# Substitutions in a minibinder against an Enterococcus mRNA interferase

The starting design is a helical minibinder of 65 residues that sits against an mRNA interferase from Enterococcus, mainly through its first and third helices. All structures and outcomes here reflect how a prediction model sees the interface, and none comes from an experiment.

Target sequence: MVRQGDILFIDLNPTKGNEMAKKRPCVVVSNDYYNKSFNTVLVMPISSSKKYLEEKFVRSNAFQTVTETQKSKVQGTILCQHIRSVDLLHRSNLEVVDTVTAEMKERLSEITKYFF

Starting binder: QQFSDEVLQELLEGAMYILTGKEYEDLSEEEKERGREFLKRFKELMKKKPLSLKDFFREFKKFFA

A model of the two together, with the target as the first chain:
């Protein structure tokens, strides 16, 4: 069972030309009650693009730089405004590869409240 | 916080997904035009005072209510 703060590789983009589809690391931001109750979870993608290291992005709370995770396996920028509802069974192998820190989990939870 | 045009566009795309369930390229031209109108209004508000990410989503929800 996936939990809030868990990171998985998820296929977010079934575009035309499926050979171009890429799994991306995404952090689960829906809480554990939601995750048990629904067939989908809410996730935010993590981008490795270096453009998000520019000051105009870092200064915005919508772009959260990941410098530390529990297993040190994931780096990048969480794109909080690109929150997506995902059916993990159909879009992932359900393998949790890492988890954000407790501090980042709380920060993402606060930001998520702005959306709803 | 200051928002550049590039950042505002990414925020709009995220907000529109939350509202519609659609990726930005799948929005109708009417939906995209309303998004552009919102950004124009939000930029006018930014001229008057610093606005936060929370303010962006509050104003977005008001505009699309």
């Amino acid at each position: 069972m996936v939990r809030q703060g868990d990171i998985l590789f998820i296929d977010l983009n079934p575009t035309k030309g499926n050979e171009m589809a890429k799994k991306r690391p995404c952090v689960v931001v829906s809480n554990d009650y939601y995750n048990k109750s629904f067939n989908t979870v809410l996730v935010m993608p993590i981008s490795s693009s270096k453009k998000y290291l520019e000051e105009k992005f870092v200064r915005s709370n919508a772009f959260q730089t990941v410098t530390e995770t529990q297993k040190s396996k994931v780096q990048g920028t969480i794109l909080c405004q690109h929150i997506r509802s995902v059916d993990l069974l159909h879009r992932s192998n359900l393998e949790v590869v890492d988890t954000v820190t407790a501090e980042m989990k709380e920060r993402l939870s606060e930001i998520t409240k702005y959306f709803f | 916080q200051q928002f550049s045009d590039e950042v505002l566009q990414e925020l709009l795309e995220g907000a529109m997904y939350i509202l519609t369930g659609k990726e930005y390229e799948d929005l109708s031209e009417e939906e995209k035009e309303r998004g552009r109108e919102f950004l124009k209004r939000f930029k006018e508000l930014m001229k008057k005072k610093p606005l936060s990410l929370k303010d962006f989503f509050r104003e977005f929800k008001k505009f699309f209510a």

On binder helix 1, Glu6, Val7 and Glu10 meet a patch formed by the target's Lys51, Tyr52, Lys56, Phe57 and Phe63, while Ile18 rests against target Ile83 and Phe115. The binder's Tyr17 and Glu23 engage target Arg84, and its N-terminus reaches target Arg59. From binder helix 3, Leu53, Lys54, Phe57 and Lys61 gather around target Tyr114. Each mutant is compared with the parent sequence, meaning the best design up to that point.

1. Lys54Met comes out far behind in the prediction. The helix 3 lysine lies against target Tyr114, whereas the mutant cannot be placed reliably on the target. Methionine keeps a long aliphatic chain, so the missing charge may be what matters, although the lysine has no salt bridge to the target that would explain this.

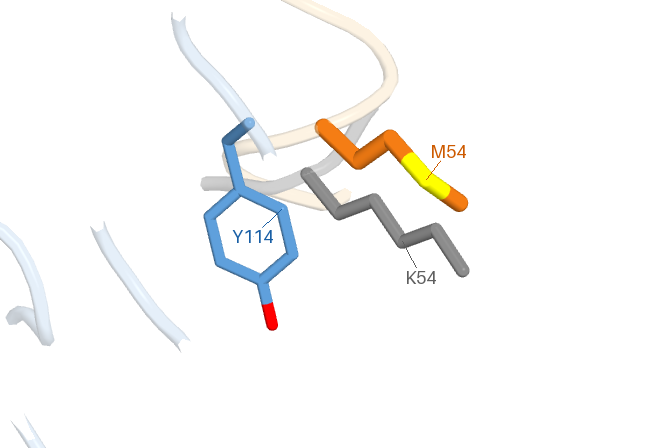
Lys54Met beside target Tyr114, with the old side chain in gray, the new one in orange and the target in blue. Here and below, any dashes link polar atoms that lie close in one sampled model; only those that persist from model to model count as bonds in the text.

2. With Glu23Gln, predicted affinity decreases sharply. Glu23, in the loop after helix 1, forms a salt bridge with target Arg84, and with glutamine no dependable binding mode emerges. The amide is nearly the same size as the carboxylate, which suggests that the arginine needs a negatively charged partner.

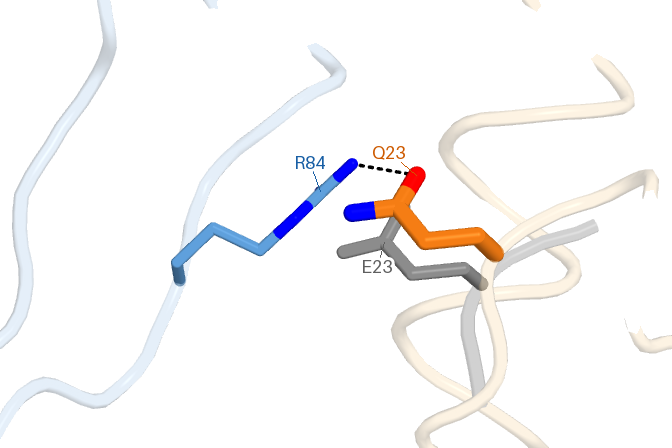
Glu23Gln shown with target Arg84.

3. Glu10Ala falls well behind the parent sequence in the prediction. This helix 1 glutamate pairs with target Lys51, hydrogen-bonds to Tyr52 and leans on the rings of Tyr52 and Phe63. Alanine offers neither the charge nor the reach, and either loss could be why the mutant's placement becomes uncertain.

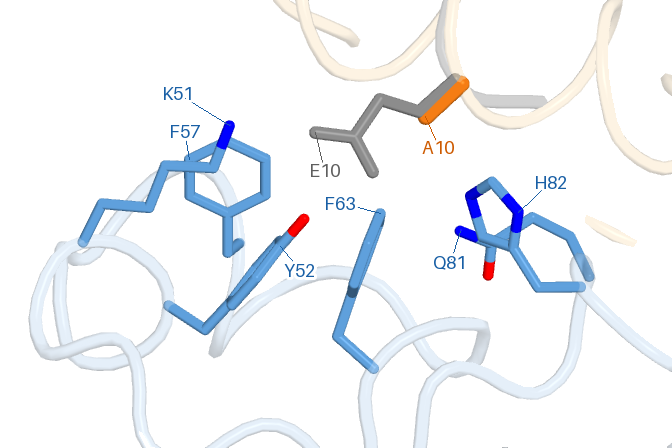
Glu10Ala overlaid on the parent's pose, among target Lys51, Tyr52, Phe57, Phe63, Gln81 and His82.

4. Predicted affinity increases with Met46Asp, which joins the parent sequence. Position 46 is on helix 2, and neither side chain keeps a consistent contact with the target, so the contacts do not explain the gain. An effect on the binder's own fold or overall charge is possible.

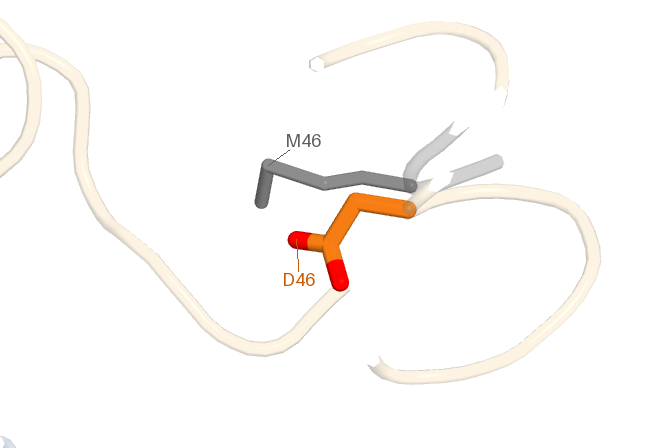
Met46Asp, with no target residue near enough to draw.

5. Val7Ile comes out behind in the prediction. On helix 1, isoleucine keeps valine's packing against target Lys56 and Phe57 and also reaches Phe63. However, binder Glu10 leaves target Tyr52 for Gln81, and the backbone of binder Gln2 loses its hydrogen bond to target Arg59. The added bulk seems to disturb its neighbours more than the new contact is worth.

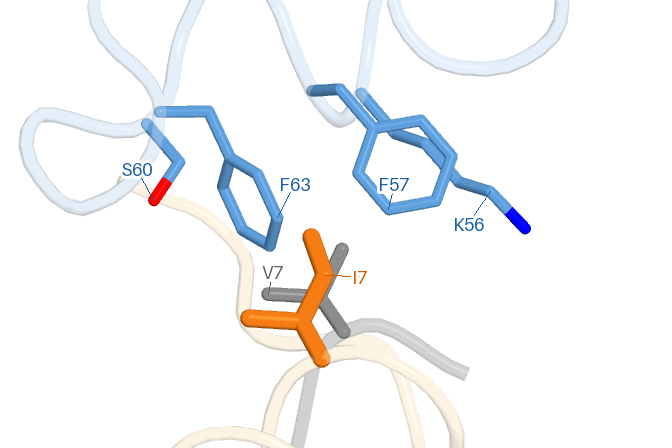
Val7Ile with target Lys56, Phe57, Ser60 and Phe63.

6. Phe3Arg brings a large decrease in predicted affinity. In the N-terminal loop, the phenylalanine only grazes target Ser60, and the arginine finds no lasting partner. The backbone hydrogen bond from binder Gln2 to target Arg59 also disappears. The ring may help position the loop, or a positive charge may be unwelcome beside this basic stretch of the target.

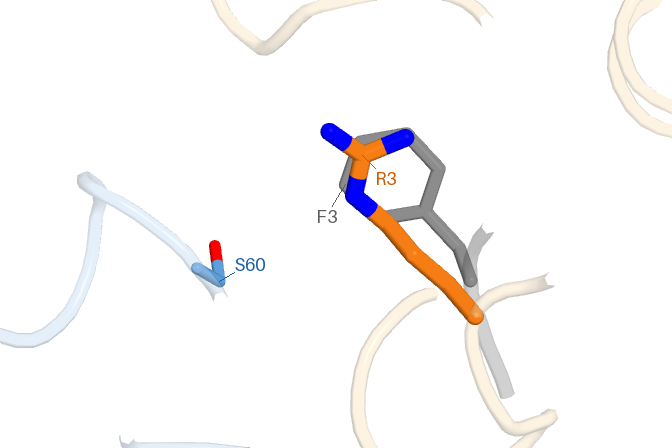
Phe3Arg shown with target Ser60.

7. The prediction puts Glu6Asn far behind. In the parent sequence, this helix 1 glutamate makes a salt bridge with target Lys56 and lies against target Phe57. Asparagine is shorter and neutral, probably unable to fill either role, and the mutant has no well-defined docking.

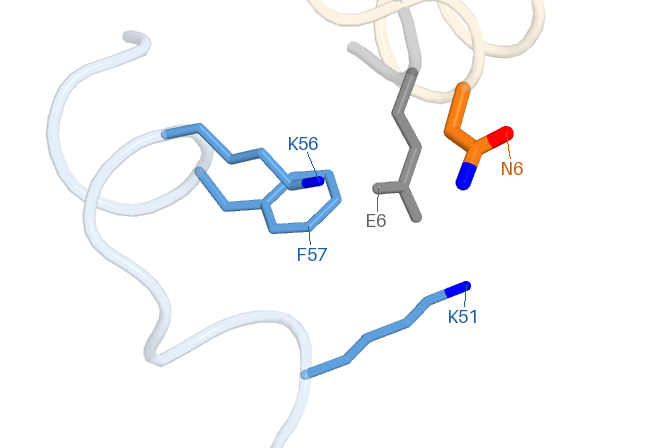
Glu6Asn with target Lys51, Lys56 and Phe57.

8. For Lys54Arg, predicted affinity decreases. Arginine rests on target Tyr114 as lysine does, so the contacts give no clear cause. The setback is milder than with methionine, consistent with positive charge being useful at this helix 3 position and lysine's shape fitting better than a broad guanidinium group.

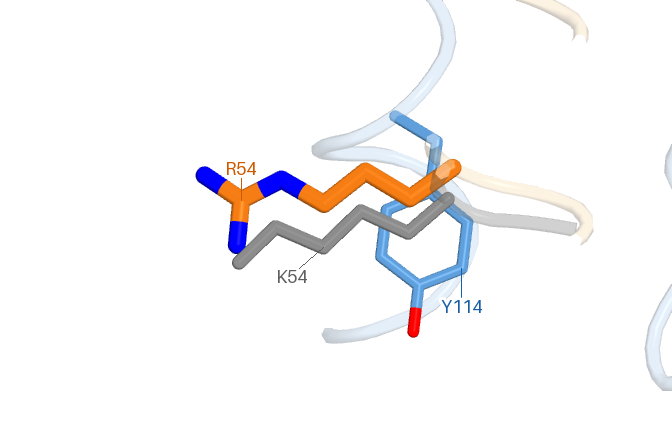
Lys54Arg beside target Tyr114.

9. Gly14Asp lands far behind in the prediction. The glycine, in helix 1, just brushes target Gln81, and with aspartate the complex is no longer modelled with confidence. The helix probably passes too close to the target here to accommodate a charged side chain.

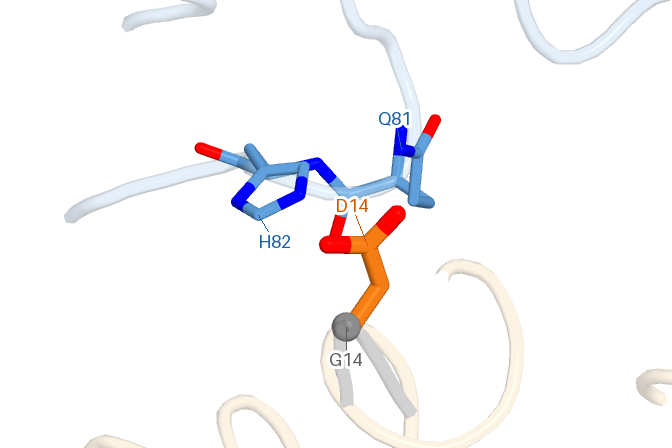
Gly14Asp overlaid on the parent's pose, near target Gln81 and His82.

10. Predicted affinity decreases steeply with Glu6Leu. Leucine could in principle cover target Phe57, but it cannot replace the salt bridge to target Lys56, and no reliable arrangement is found. With both a polar and a hydrophobic replacement faring badly, the carboxylate looks like the important feature.

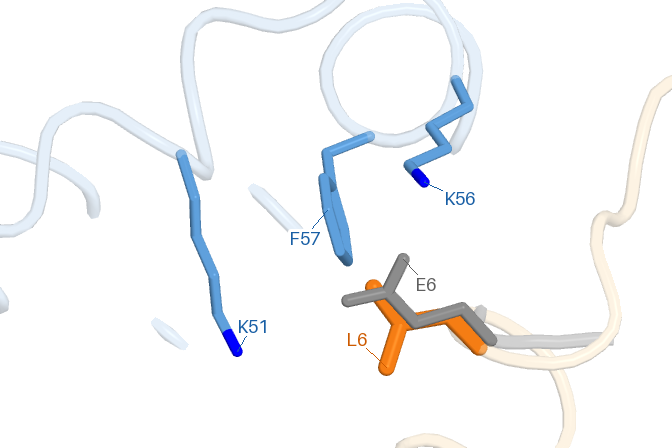
Glu6Leu overlaid on the parent's pose, with target Lys51, Lys56 and Phe57.

11. Gln2Pro comes out ahead in the prediction and is carried forward with Met46Asp. Proline preserves the backbone hydrogen bond to target Arg59, and binder Gln1 gains a hydrogen bond and packing with that arginine. Farther away, binder Asp26 picks up a salt bridge to target Lys16. Proline restricts the backbone, and may hold the N-terminal loop in a shape that suits the target.

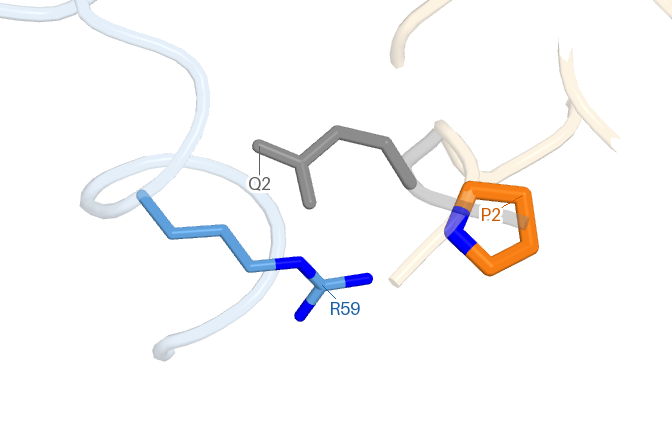
Gln2Pro beside target Arg59.

12. With Phe57Met on binder helix 3, predicted affinity decreases. Methionine still touches target Tyr114 and Phe115, and new contacts appear, including binder Leu53 against target Phe115 and backbone hydrogen bonds to target Arg59 and Gln81. Meanwhile, binder Gln1 and Phe3 lose their packing on target Arg59 and Ser60, respectively. A rigid ring probably fits this aromatic patch better than a flexible thioether.

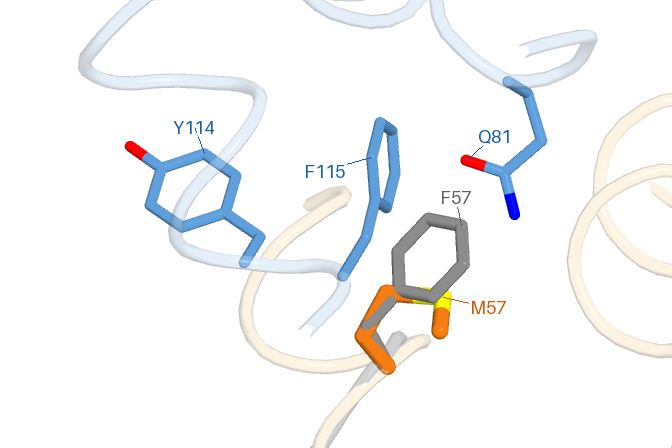
Binder Phe57Met with target Gln81, Tyr114 and Phe115.

13. Glu23Phe comes out behind by a wide margin in the prediction. The salt bridge to target Arg84 gives way to glancing contact with Pro14 and Arg84. Other contacts go too, among them binder Leu11 with target Gln81 and binder Glu25 with target Lys16, and binder Glu6 ends up near the like-charged target Glu54. As with glutamine, the lost charge is the likely cause.

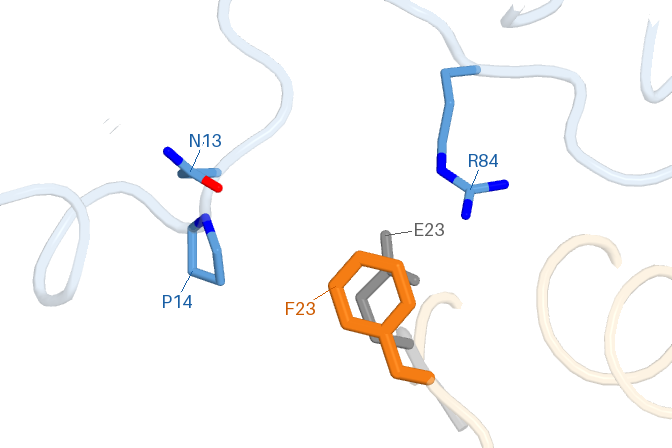
Glu23Phe with target Asn13, Pro14 and Arg84.

14. Ile18Ala decreases predicted affinity greatly. From helix 1, isoleucine reaches a hydrophobic cluster of target Ile83, Phe115 and Phe116, while alanine makes no persistent contact. Binder Gln1 and Phe3 also lose contacts with target Arg59 and Ser60, suggesting that this anchor helps seat the whole helix and the loop before it.

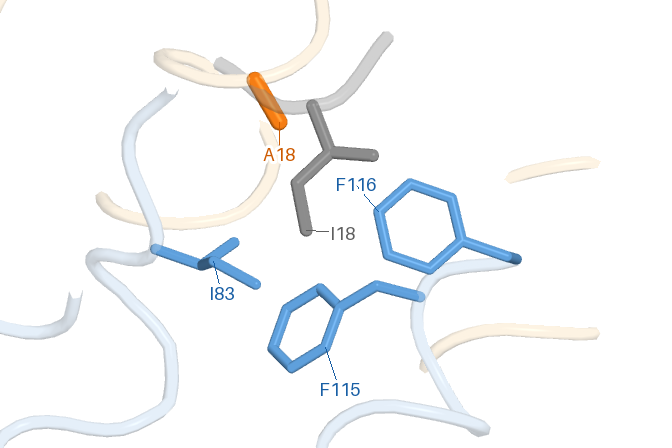
Ile18Ala with target Ile83, Phe115 and Phe116.

15. Ser4Asp increases predicted affinity and enters the parent sequence. Serine in the N-terminal loop hardly reaches target Lys56, whereas aspartate lies against it and forms a salt bridge. This added charge pairing appears to outweigh the loss of the bridge between binder Asp26 and target Lys16.

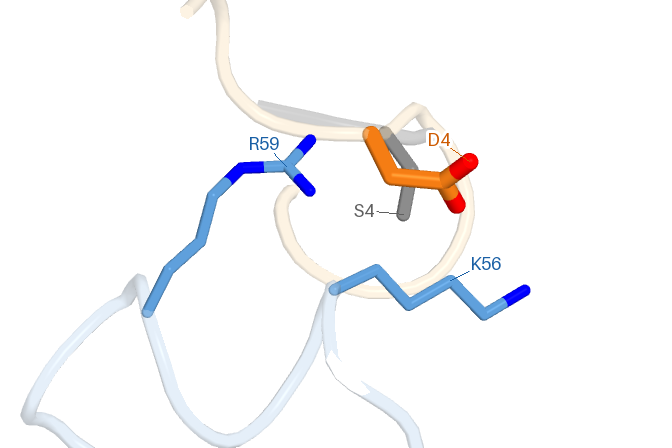
Ser4Asp with target Lys56 and Arg59.

16. In the prediction, Gln1Glu comes out behind. The terminal residue stays against target Arg59 and trades its hydrogen bond for a salt bridge, but the new carboxylate also sits close to target Glu55. That repulsion plausibly outweighs the attraction, making a neutral amide the better match for a site of mixed charge.

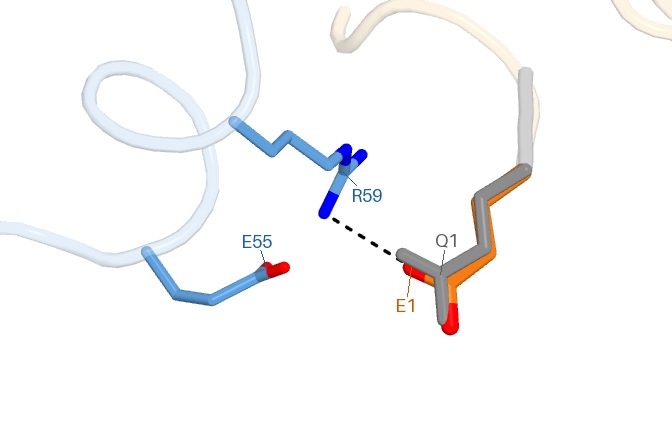
Gln1Glu with target Glu55 and Arg59.

17. Predicted affinity decreases markedly with Leu53Ile. The helix 3 leucine spans target Asn61, Ala62 and Tyr114, but isoleucine keeps only Ala62, and binder Phe3 comes off target Ser60. Since the side chains are isomers, shape is the likely issue, with branching next to the backbone putting the bulk in a less useful place.

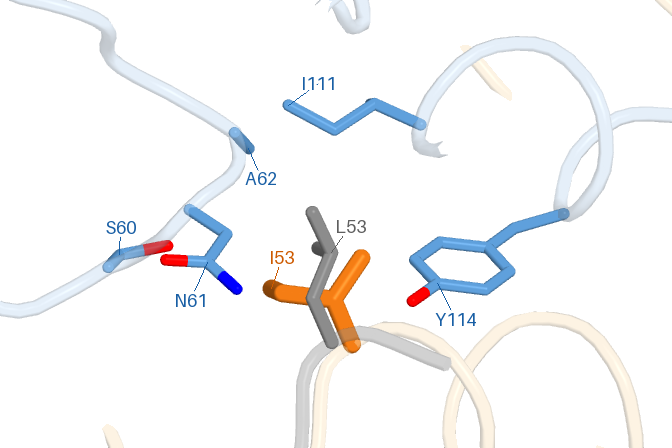
Leu53Ile with target Ser60, Asn61, Ala62, Ile111 and Tyr114.

The best design overall is Gln2Pro/Ser4Asp/Met46Asp. It comes out far ahead of the starting design in the prediction, with a confidently modelled interface.

Final binder: QPFDDEVLQELLEGAMYILTGKEYEDLSEEEKERGREFLKRFKELDKKKPLSLKDFFREFKKFFA

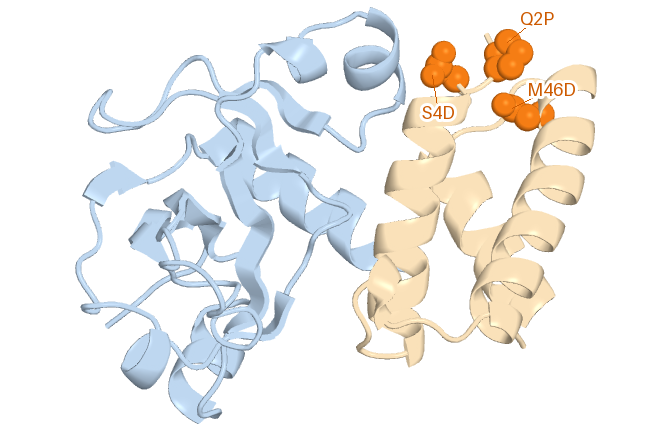
The whole final complex, with the target in pale blue, the binder in pale orange and the side chains that differ from the start as orange spheres.

Against this target, the predictions favor acidic side chains facing its basic ones: binder Asp4, Glu6 and Glu10 at the target's Lys51 and Lys56 patch, and binder Glu23 at target Arg84. They also favor closely fitted hydrophobic groups, with binder Ile18 on target Ile83, Phe115 and Phe116, and binder Leu53 and Phe57 around target Tyr114, where lysine is preferred at binder position 54. At the binder's N-terminus, neutral Gln1, rigid Pro2 and aromatic Phe3 suit target Arg59 and Ser60. Binder Asp46 is favored without any evident contact.

The predictions argue against neutralizing the binder's interface glutamates, trimming Ile18, enlarging Val7, or placing aspartate at position 14, arginine at position 3 or an acid beside target Glu55. Even conservative substitutions around target Tyr114 lower predicted affinity, and a new contact has to be weighed against the ones it displaces.